Client: The target is a DUF1499 domain-containing protein, or one domain of it: MKRWFLMLVVTGAMLTQARAEGVLMPACPDSPNCVSSLAPEEDSHYVAPLNVPADMSETEMWMRLRTAIEETGGVITAQDSMRLDATYTTRFLRFVDDVTVIWNPVNRTLDIRSASRTGYYDFGANRRRVEAIRKAFLKPRGKPV

The starting minibinder is: PNILERMAIELLEFMKKKGNASKAEIERVEEMAKFLEENEEDADPEMREEIKRLYFNMKVAHQ

Predicted structure:
């Protein structure tokens, strides 16, 4: 009996959640036009996740995230209880960058990936977008009661 | 011609030669090249970023 397999069985809820995150949020390709909070912190693709305040409800969390995405020029294309997808389309040449956000209730983080559909260089566009979303998400708005 | 206009012109030559760009994509770059010929100092920052992004991505893919 292997210690590794026993730990995986004992922590089935955490393993299931990590496995679901991997299925729902693919790794960045080698190109620099992708950032992900699931990349190792030392990786050039790394961007910090969005930290969700301990007293923020999931309803407020999703409302704030939707607002942040829309205020920064994104269009939400899909959402469920664990995931939100959005697109950002550039004004002149119509490049599309994809944003994926996954709720991690164990860590109280929104894991986020922003990636260009085409090309190699984005000149920091995807990283700047994540930071703009973070800023808008954390902006003081008052709390629902 | 200015640097952004030269980038747009070089892009057009490549897009037409390679034949994998849509008509709409070519038309958008043609309009930008015409605008830059007369108005580089007034170019929208988003237009500048998008031309640079396309130009250098072309260079990586085909140089």
């Amino acid at each position: 009996m292997k210690r590794w397999f026993l730990m995986l069985v004992v922590t089935g809820a955490m393993l299931t959640q990590a496995r679901a995150e991997g299925v729902l949020m693919p790794a960045c390709p080698d190109s620099p036009n992708c950032v992900s909070s699931l990349a190792p912190e030392e990786d050039s693709h790394y961007v910090a996740p969005l930290n969700v305040p301990a007293d923020m409800s999931e309803t407020e969390m999703w409302m704030r995230l939707r607002t942040a995405i829309e205020e920064t020029g994104g269009v939400i294309t899909a959402q469920d209880s664990m995931r939100l997808d959005a697109t950002y389309t550039t004004r002149f040449l119509r490049f599309v960058d994809d944003v994926t956000v996954i709720w991690n209730p164990v860590n109280r983080t929104l894991d986020i990936r922003s990636a260009s559909r085409t090309g190699y260089y984005d000149f920091g566009a995807n990283r700047r977008r994540v930071e703009a979303i973070r800023k808008a998400f954390l902006k003081p708005r008052g709390k629902p009661v | 011609p200015n640097i952004l206009e030269r980038m747009a012109i070089e892009l057009l030559e490549f897009m037409k030669k390679k034949g994998n760009a849509s008509k709409a994509e070519i038309e958008r770059v043609e309009e930008m090249a015409k605008f830059l010929e007369e108005n580089e100092e007034d170019a929208d920052p988003e237009m500048r970023e998008e031309i640079k992004r396309l130009y250098f991505n072309m260079k990586v893919a085909h140089q």

Consultant: Every structure and outcome here is computed, and none is measured.

Client: Binder E31, in helix 2, makes no steady target contact. Is E31A expected to keep, gain or lose binding?

Consultant: Likely to keep it. Alanine doesn't engage the target either, and the starting design remains the parent, the best so far.

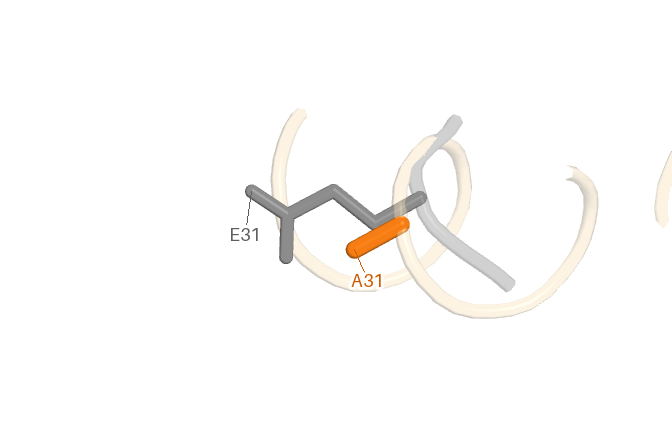
E31A, with no target residue near enough to draw; close-ups show old side chains gray, new ones orange and target residues blue. Each close-up shows one of several predicted models, with close polar atoms joined by dashes; the discussion ignores those that don't recur across predictions.

Client: Binder M32 rests on target F92 and L93, and binder K52, in helix 3, on target F123. Where does M32L+K52Y land relative to the parent?

Consultant: Above it in the predictions, so it becomes the parent. Both keep their partners. Tyrosine may suit F123's ring better than charged lysine, though either edit could be responsible.

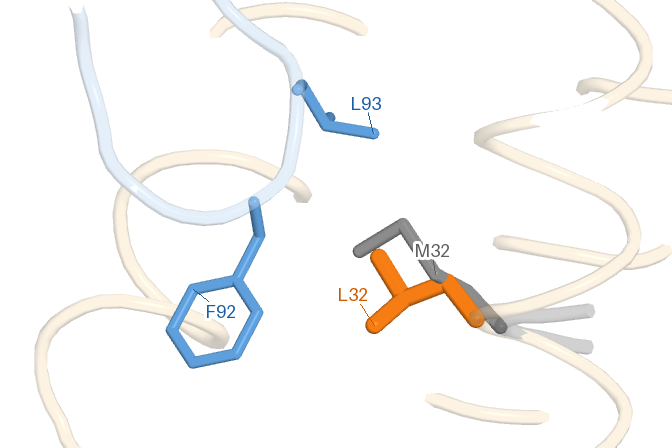
M32L beside target F92 and L93.

Client: Binder E46 grazes target R91 and F92, and binder F56 meets target F123. True or false: E46Q+F56L binds less well than the parent.

Consultant: True, as modelled. Q46 rests on F92, and L56 still meets F123. Losing a negative charge near R91, or an aromatic partner for F123, could explain it.

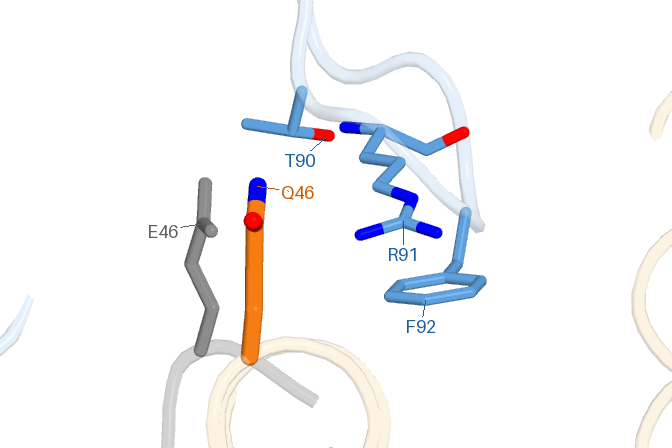
E46Q with target T90, R91 and F92.

Client: Binder P1 has no stable target contact. Binder E50 lies against target T90, F92 and L93, hydrogen bonding to T90 and the backbone of R91, F92 and L93. Does P1M+E50D weaken or strengthen binding?

Consultant: Weakens it, by prediction. M1 makes no steady contact, and the shorter D50 keeps those hydrogen bonds except the one to R91. This pair can't show which edit matters.

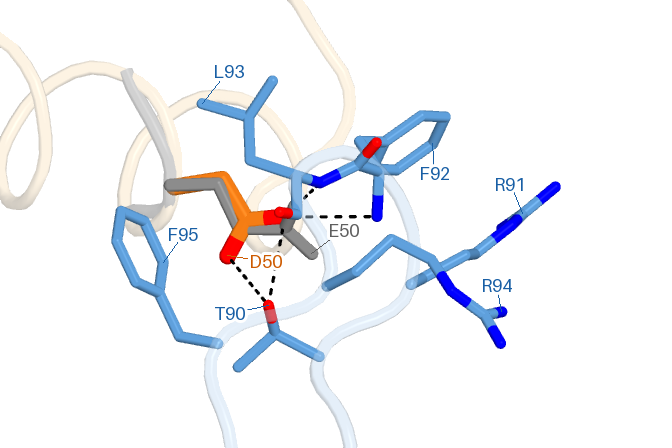
E50D near target T90 through F95, with the old binder laid onto the new pose.

Client: Binder D44 salt-bridges target R91 and touches F92. Binder R53 salt-bridges target D97, hydrogen bonds to S116 and lies against F95, D122 and F123. With E50 holding the target's backbone, should D44E+E50D+R53N keep, gain or lose binding?

Consultant: Likely to lose a great deal, and no reliable pose emerges. I suspect R53N, since asparagine lacks the reach and charge to pair with D97, but it isn't isolated.

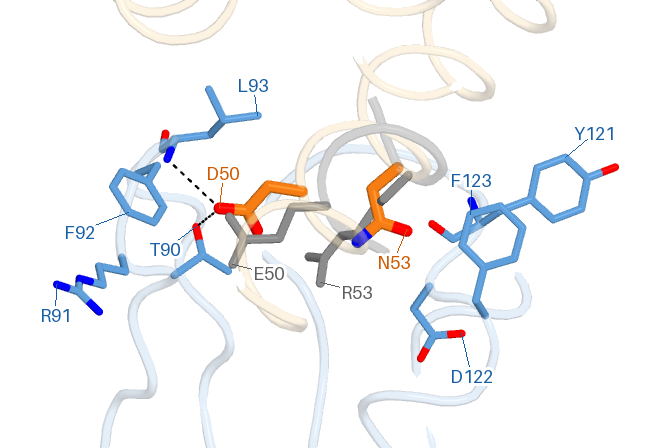
E50D+R53N among target T90 through L93 and Y121 through F123.

Client: Binder E5 has no steady target partner, E49 salt-bridges target R128, and Y52 touches target F123. Where does E5A+E49M+Y52L land?

Consultant: Above the parent in predicted binding, and it takes over. A5 stays out of contact, while M49 and L52 both meet F123. A nonpolar surface around that ring may be worth more than the lost salt bridge.

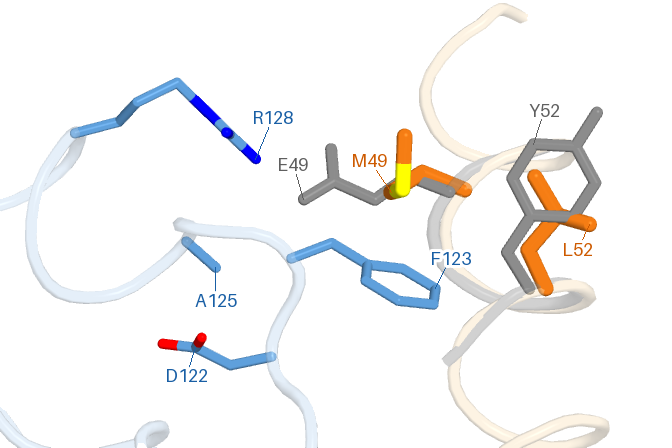
E49M+Y52L near target D122, F123, A125 and R128.

Client: Binder M49 sits on target F123, and E50 bonds to the target's T90 to L93 stretch. True or false: M49R+E50V binds less well than the parent.

Consultant: True, far less well by prediction, with no trustworthy pose. Valine's side chain cannot accept hydrogen bonds, and arginine may be repelled by target R128.

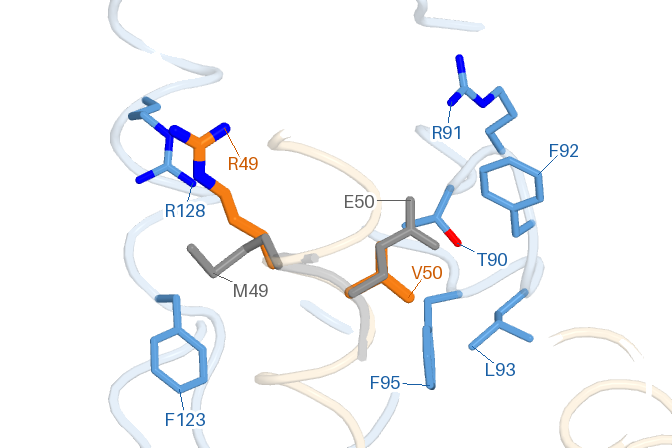
M49R+E50V with target residues including T90, F92, F123 and R128.

Client: Binder L32 touches target F92 and L93, E46 touches target R91 and F92, and R53 pairs with target D97. Does L32Y+E46Y+R53T weaken or strengthen binding?

Consultant: Weakens it sharply in the model, leaving the pose uncertain. Threonine cannot replace arginine's salt bridge, and two tyrosines might crowd F92.

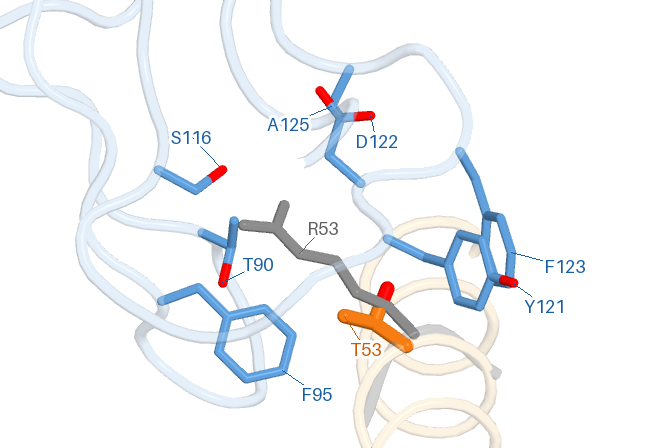
R53T near target F95, S116, D122 and F123, with the variant laid onto the earlier design's pose.

Client: Binder E46 and E50 both lie against the target's R91 and F92. Is E46K+E50I expected to keep, gain or lose binding?

Consultant: Likely to lose heavily, with no dependable placement. Lysine would bring positive charge toward R91, and isoleucine would forfeit E50's hydrogen bonds. Either could contribute.

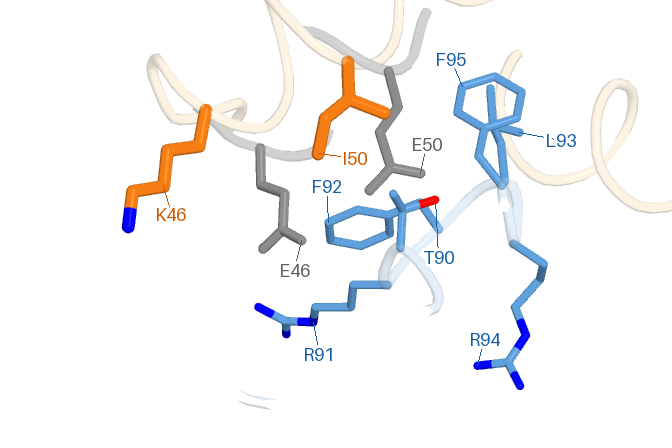
E46K+E50I near target T90 through F95, with the variant laid onto the earlier design's pose.

Client: Neither binder N2 nor E31 steadily touches the target. Where does N2G+E31A land?

Consultant: Above the parent, as computed, so both edits carry forward. Neither new residue engages the target, so contacts don't explain it. E31A alone was neutral, which hints at N2G, but that was on another parent.

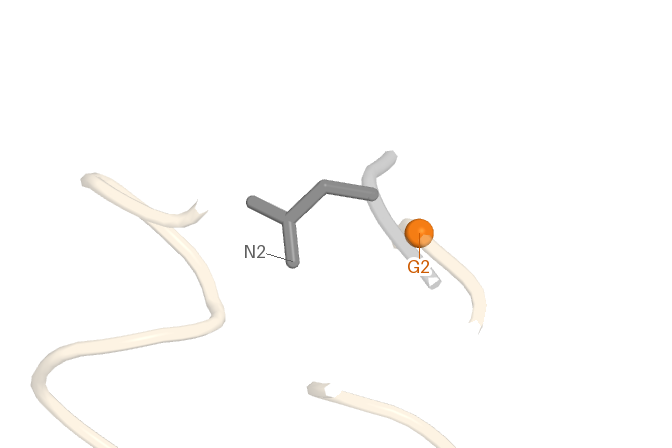
N2G, with no target residue close enough to draw.

Client: Binder L11, in helix 1, also lacks a steady target contact. True or false: L11A binds less well than the parent.

Consultant: False; it is predicted to bind better and becomes the parent. A11 has no target partner, and binder E50 loses its touch on target F95. The gain is unexplained, though the binder's helices might settle differently.

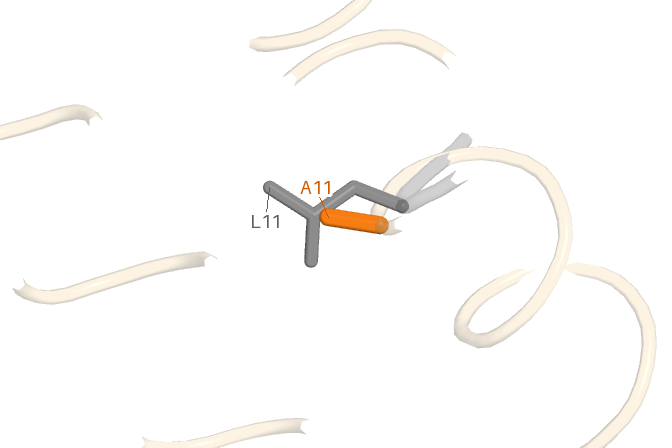
L11A, with no target residue within drawing range.

Client: Binder R28 rests on target L93 and R94, and F56 on target Y121 and F123. Binder E46 touches target R91 and F92 and hydrogen bonds to R91's backbone. Does R28K+E46P+F56L weaken or strengthen binding?

Consultant: Weakens it greatly, by prediction. K28 and L56 keep their partners, but P46 loses R91 and only brushes F92, and binder D44 leaves F92. Proline may disturb helix 3, although F56L also appeared in an earlier weaker variant.

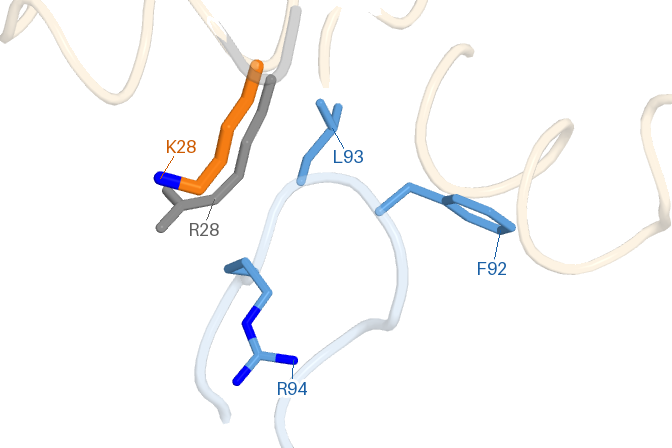
R28K beside target F92, L93 and R94.

Client: Binder D44, E46 and E50 all make polar contacts with target R91. Should D44Y+E46S+E50Q keep, gain or lose binding?

Consultant: Likely to lose it. All three let go of R91. Y44 keeps F92, S46 just grazes it, and Q50 still hydrogen bonds to T90 and the F92 and L93 backbone. Removing three negative charges beside an arginine plausibly costs something.

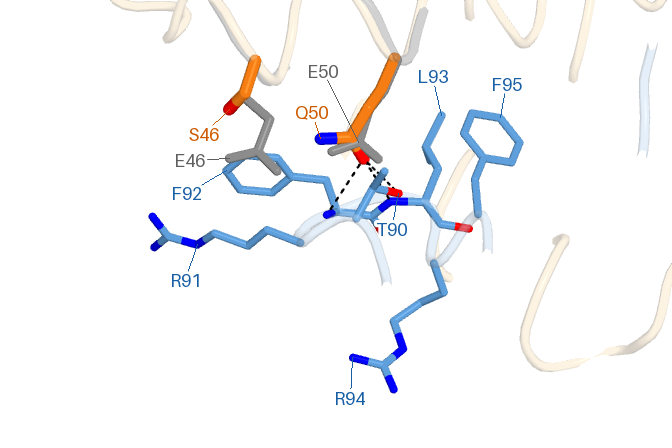
E46S+E50Q near target T90 through F95.

Client: Binder L54 touches target L93. Binder N57 meets target G119 and hydrogen bonds to the backbone of Y120 and Y121. Where does L54F+N57S land?

Consultant: Below the parent in the predictions. F54 adds F95 and S57 keeps the backbone bonds, but binder R28, D44 and R53 lose packing on target L93, F92 and F95 respectively. R53 also nears the like-charged target R129. The larger ring may shift the fit.

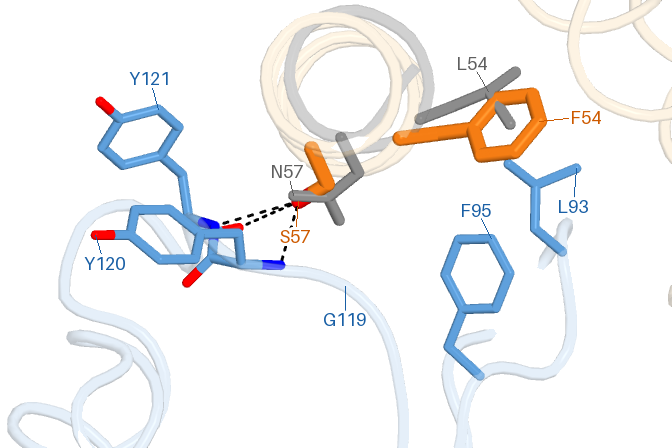
L54F+N57S with target L93, F95, G119, Y120 and Y121.

Client: Binder E50 and L54 both touch target L93, with E50 also bonding to its backbone. True or false: E50R+L54M binds less well than the parent.

Consultant: True, much less well as modelled, and no credible pose remains. Arginine donates hydrogen bonds where glutamate accepts them, making it the likelier cause.

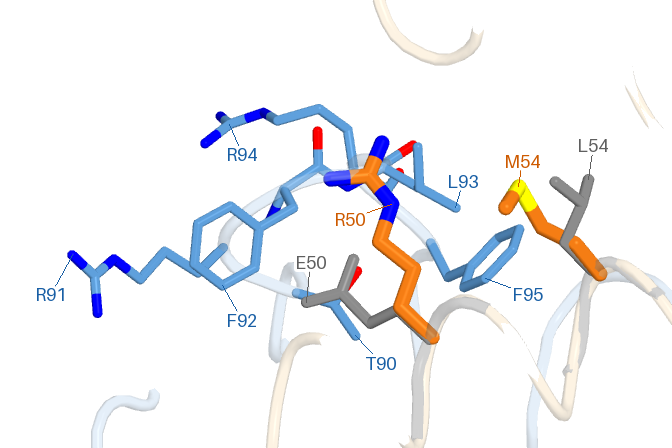
E50R+L54M near target T90 through F95, with the variant laid onto the earlier design's pose.

Client: Binder R28 lies along target L93 and R94, and L52 against target F123. Does R28Y+L52I weaken or strengthen binding?

Consultant: Weakens it, the model suggests. Y28 trades R94 for F92, bonding to its backbone, while binder L32 loses L93. I52 keeps F123. The rearranged packing may be poorer, or isoleucine may suit the helix less.

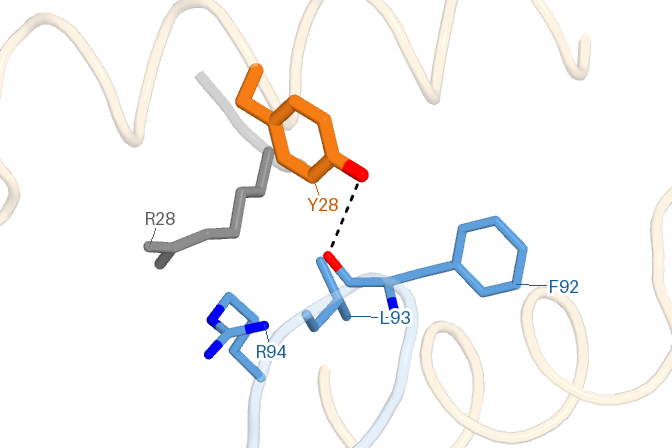
R28Y beside target F92, L93 and R94.

Client: Binder L52 touches target F123, R53 bonds to target D97 and S116, and L54 touches target L93. Is L52Y+R53E+L54V expected to keep, gain or lose binding?

Consultant: Likely to lose a lot. Y52 hardly reaches F123, and V54 adds F95. E53 retains F95 and F123 but loses D97, S116 and D122. Reversing the charge near two aspartates is the probable problem.

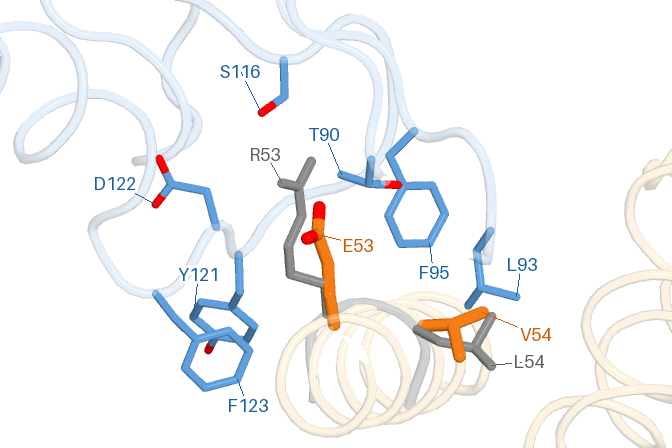
R53E+L54V with target residues including L93, F95, S116, D122 and F123.

Client: Binder E46 and E50 both hydrogen bond to target R91's backbone. Where does E46D+E50Y land?

Consultant: Far below the parent by prediction, without a convincing pose. Tyrosine is probably too bulky for glutamate's niche, though the shorter D46 may contribute.

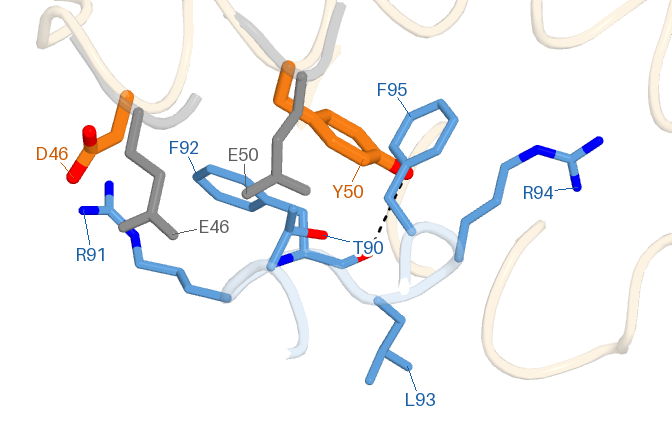
E46D+E50Y near target T90 through F95.

Client: Binder E50 bonds to target T90 and the R91 to L93 backbone. True or false: E50D alone binds less well than the parent.

Consultant: False; predicted binding is about level, and the parent stays. D50 loses the R91 bond, keeps the others and touches F95. Aspartate seems adequate here, so the earlier losses with it may reflect accompanying edits or a different parent.

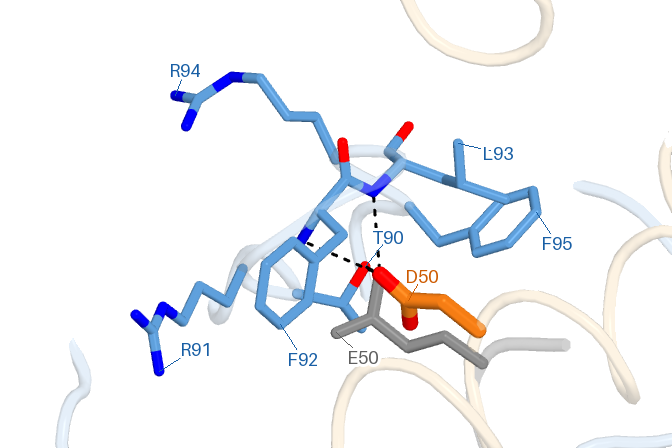
E50D with target T90 through F95.

Client: Which design is best overall?

Consultant: The one carrying N2G+E5A+L11A+E31A+M32L+E49M+K52L, predicted to bind far better than the start, with a confidently modelled interface: PGILARMAIEALEFMKKKGNASKAEIERVEALAKFLEENEEDADPEMRMEILRLYFNMKVAHQ

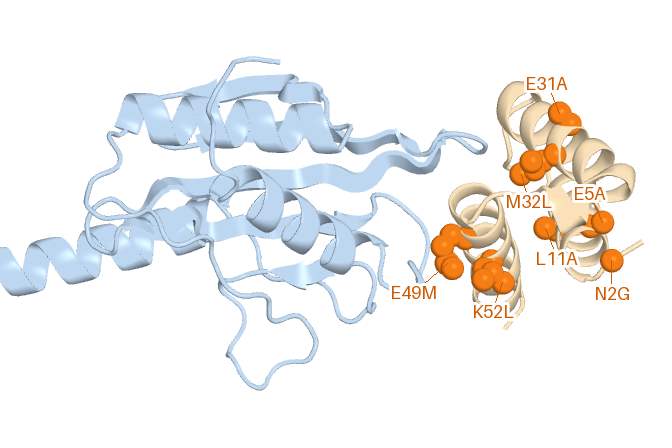
The final complex, with the target pale blue, the binder pale orange and side chains differing from the start as orange spheres.

Client: What does this target want from a binder?

Consultant: The predictions favor glutamate or aspartate at binder 50, hydrogen bonding to target T90 and the adjoining backbone, and arginine at 53, reaching target D97 and S116. They favor acidic D44 and E46 beside target R91, and nonpolar M49, L52 and F56 around target F123. Binder R28, L32, M47 and L54 cover target F92 and L93, while N57 and V60 meet target Y120 and Y121.

They argue against nonpolar, aromatic or positive residues at 50, replacing R53, and proline or lysine at 46, though all those edits came in combinations. Small residues away from the interface, notably A11, are also favored, for reasons the contacts don't reveal.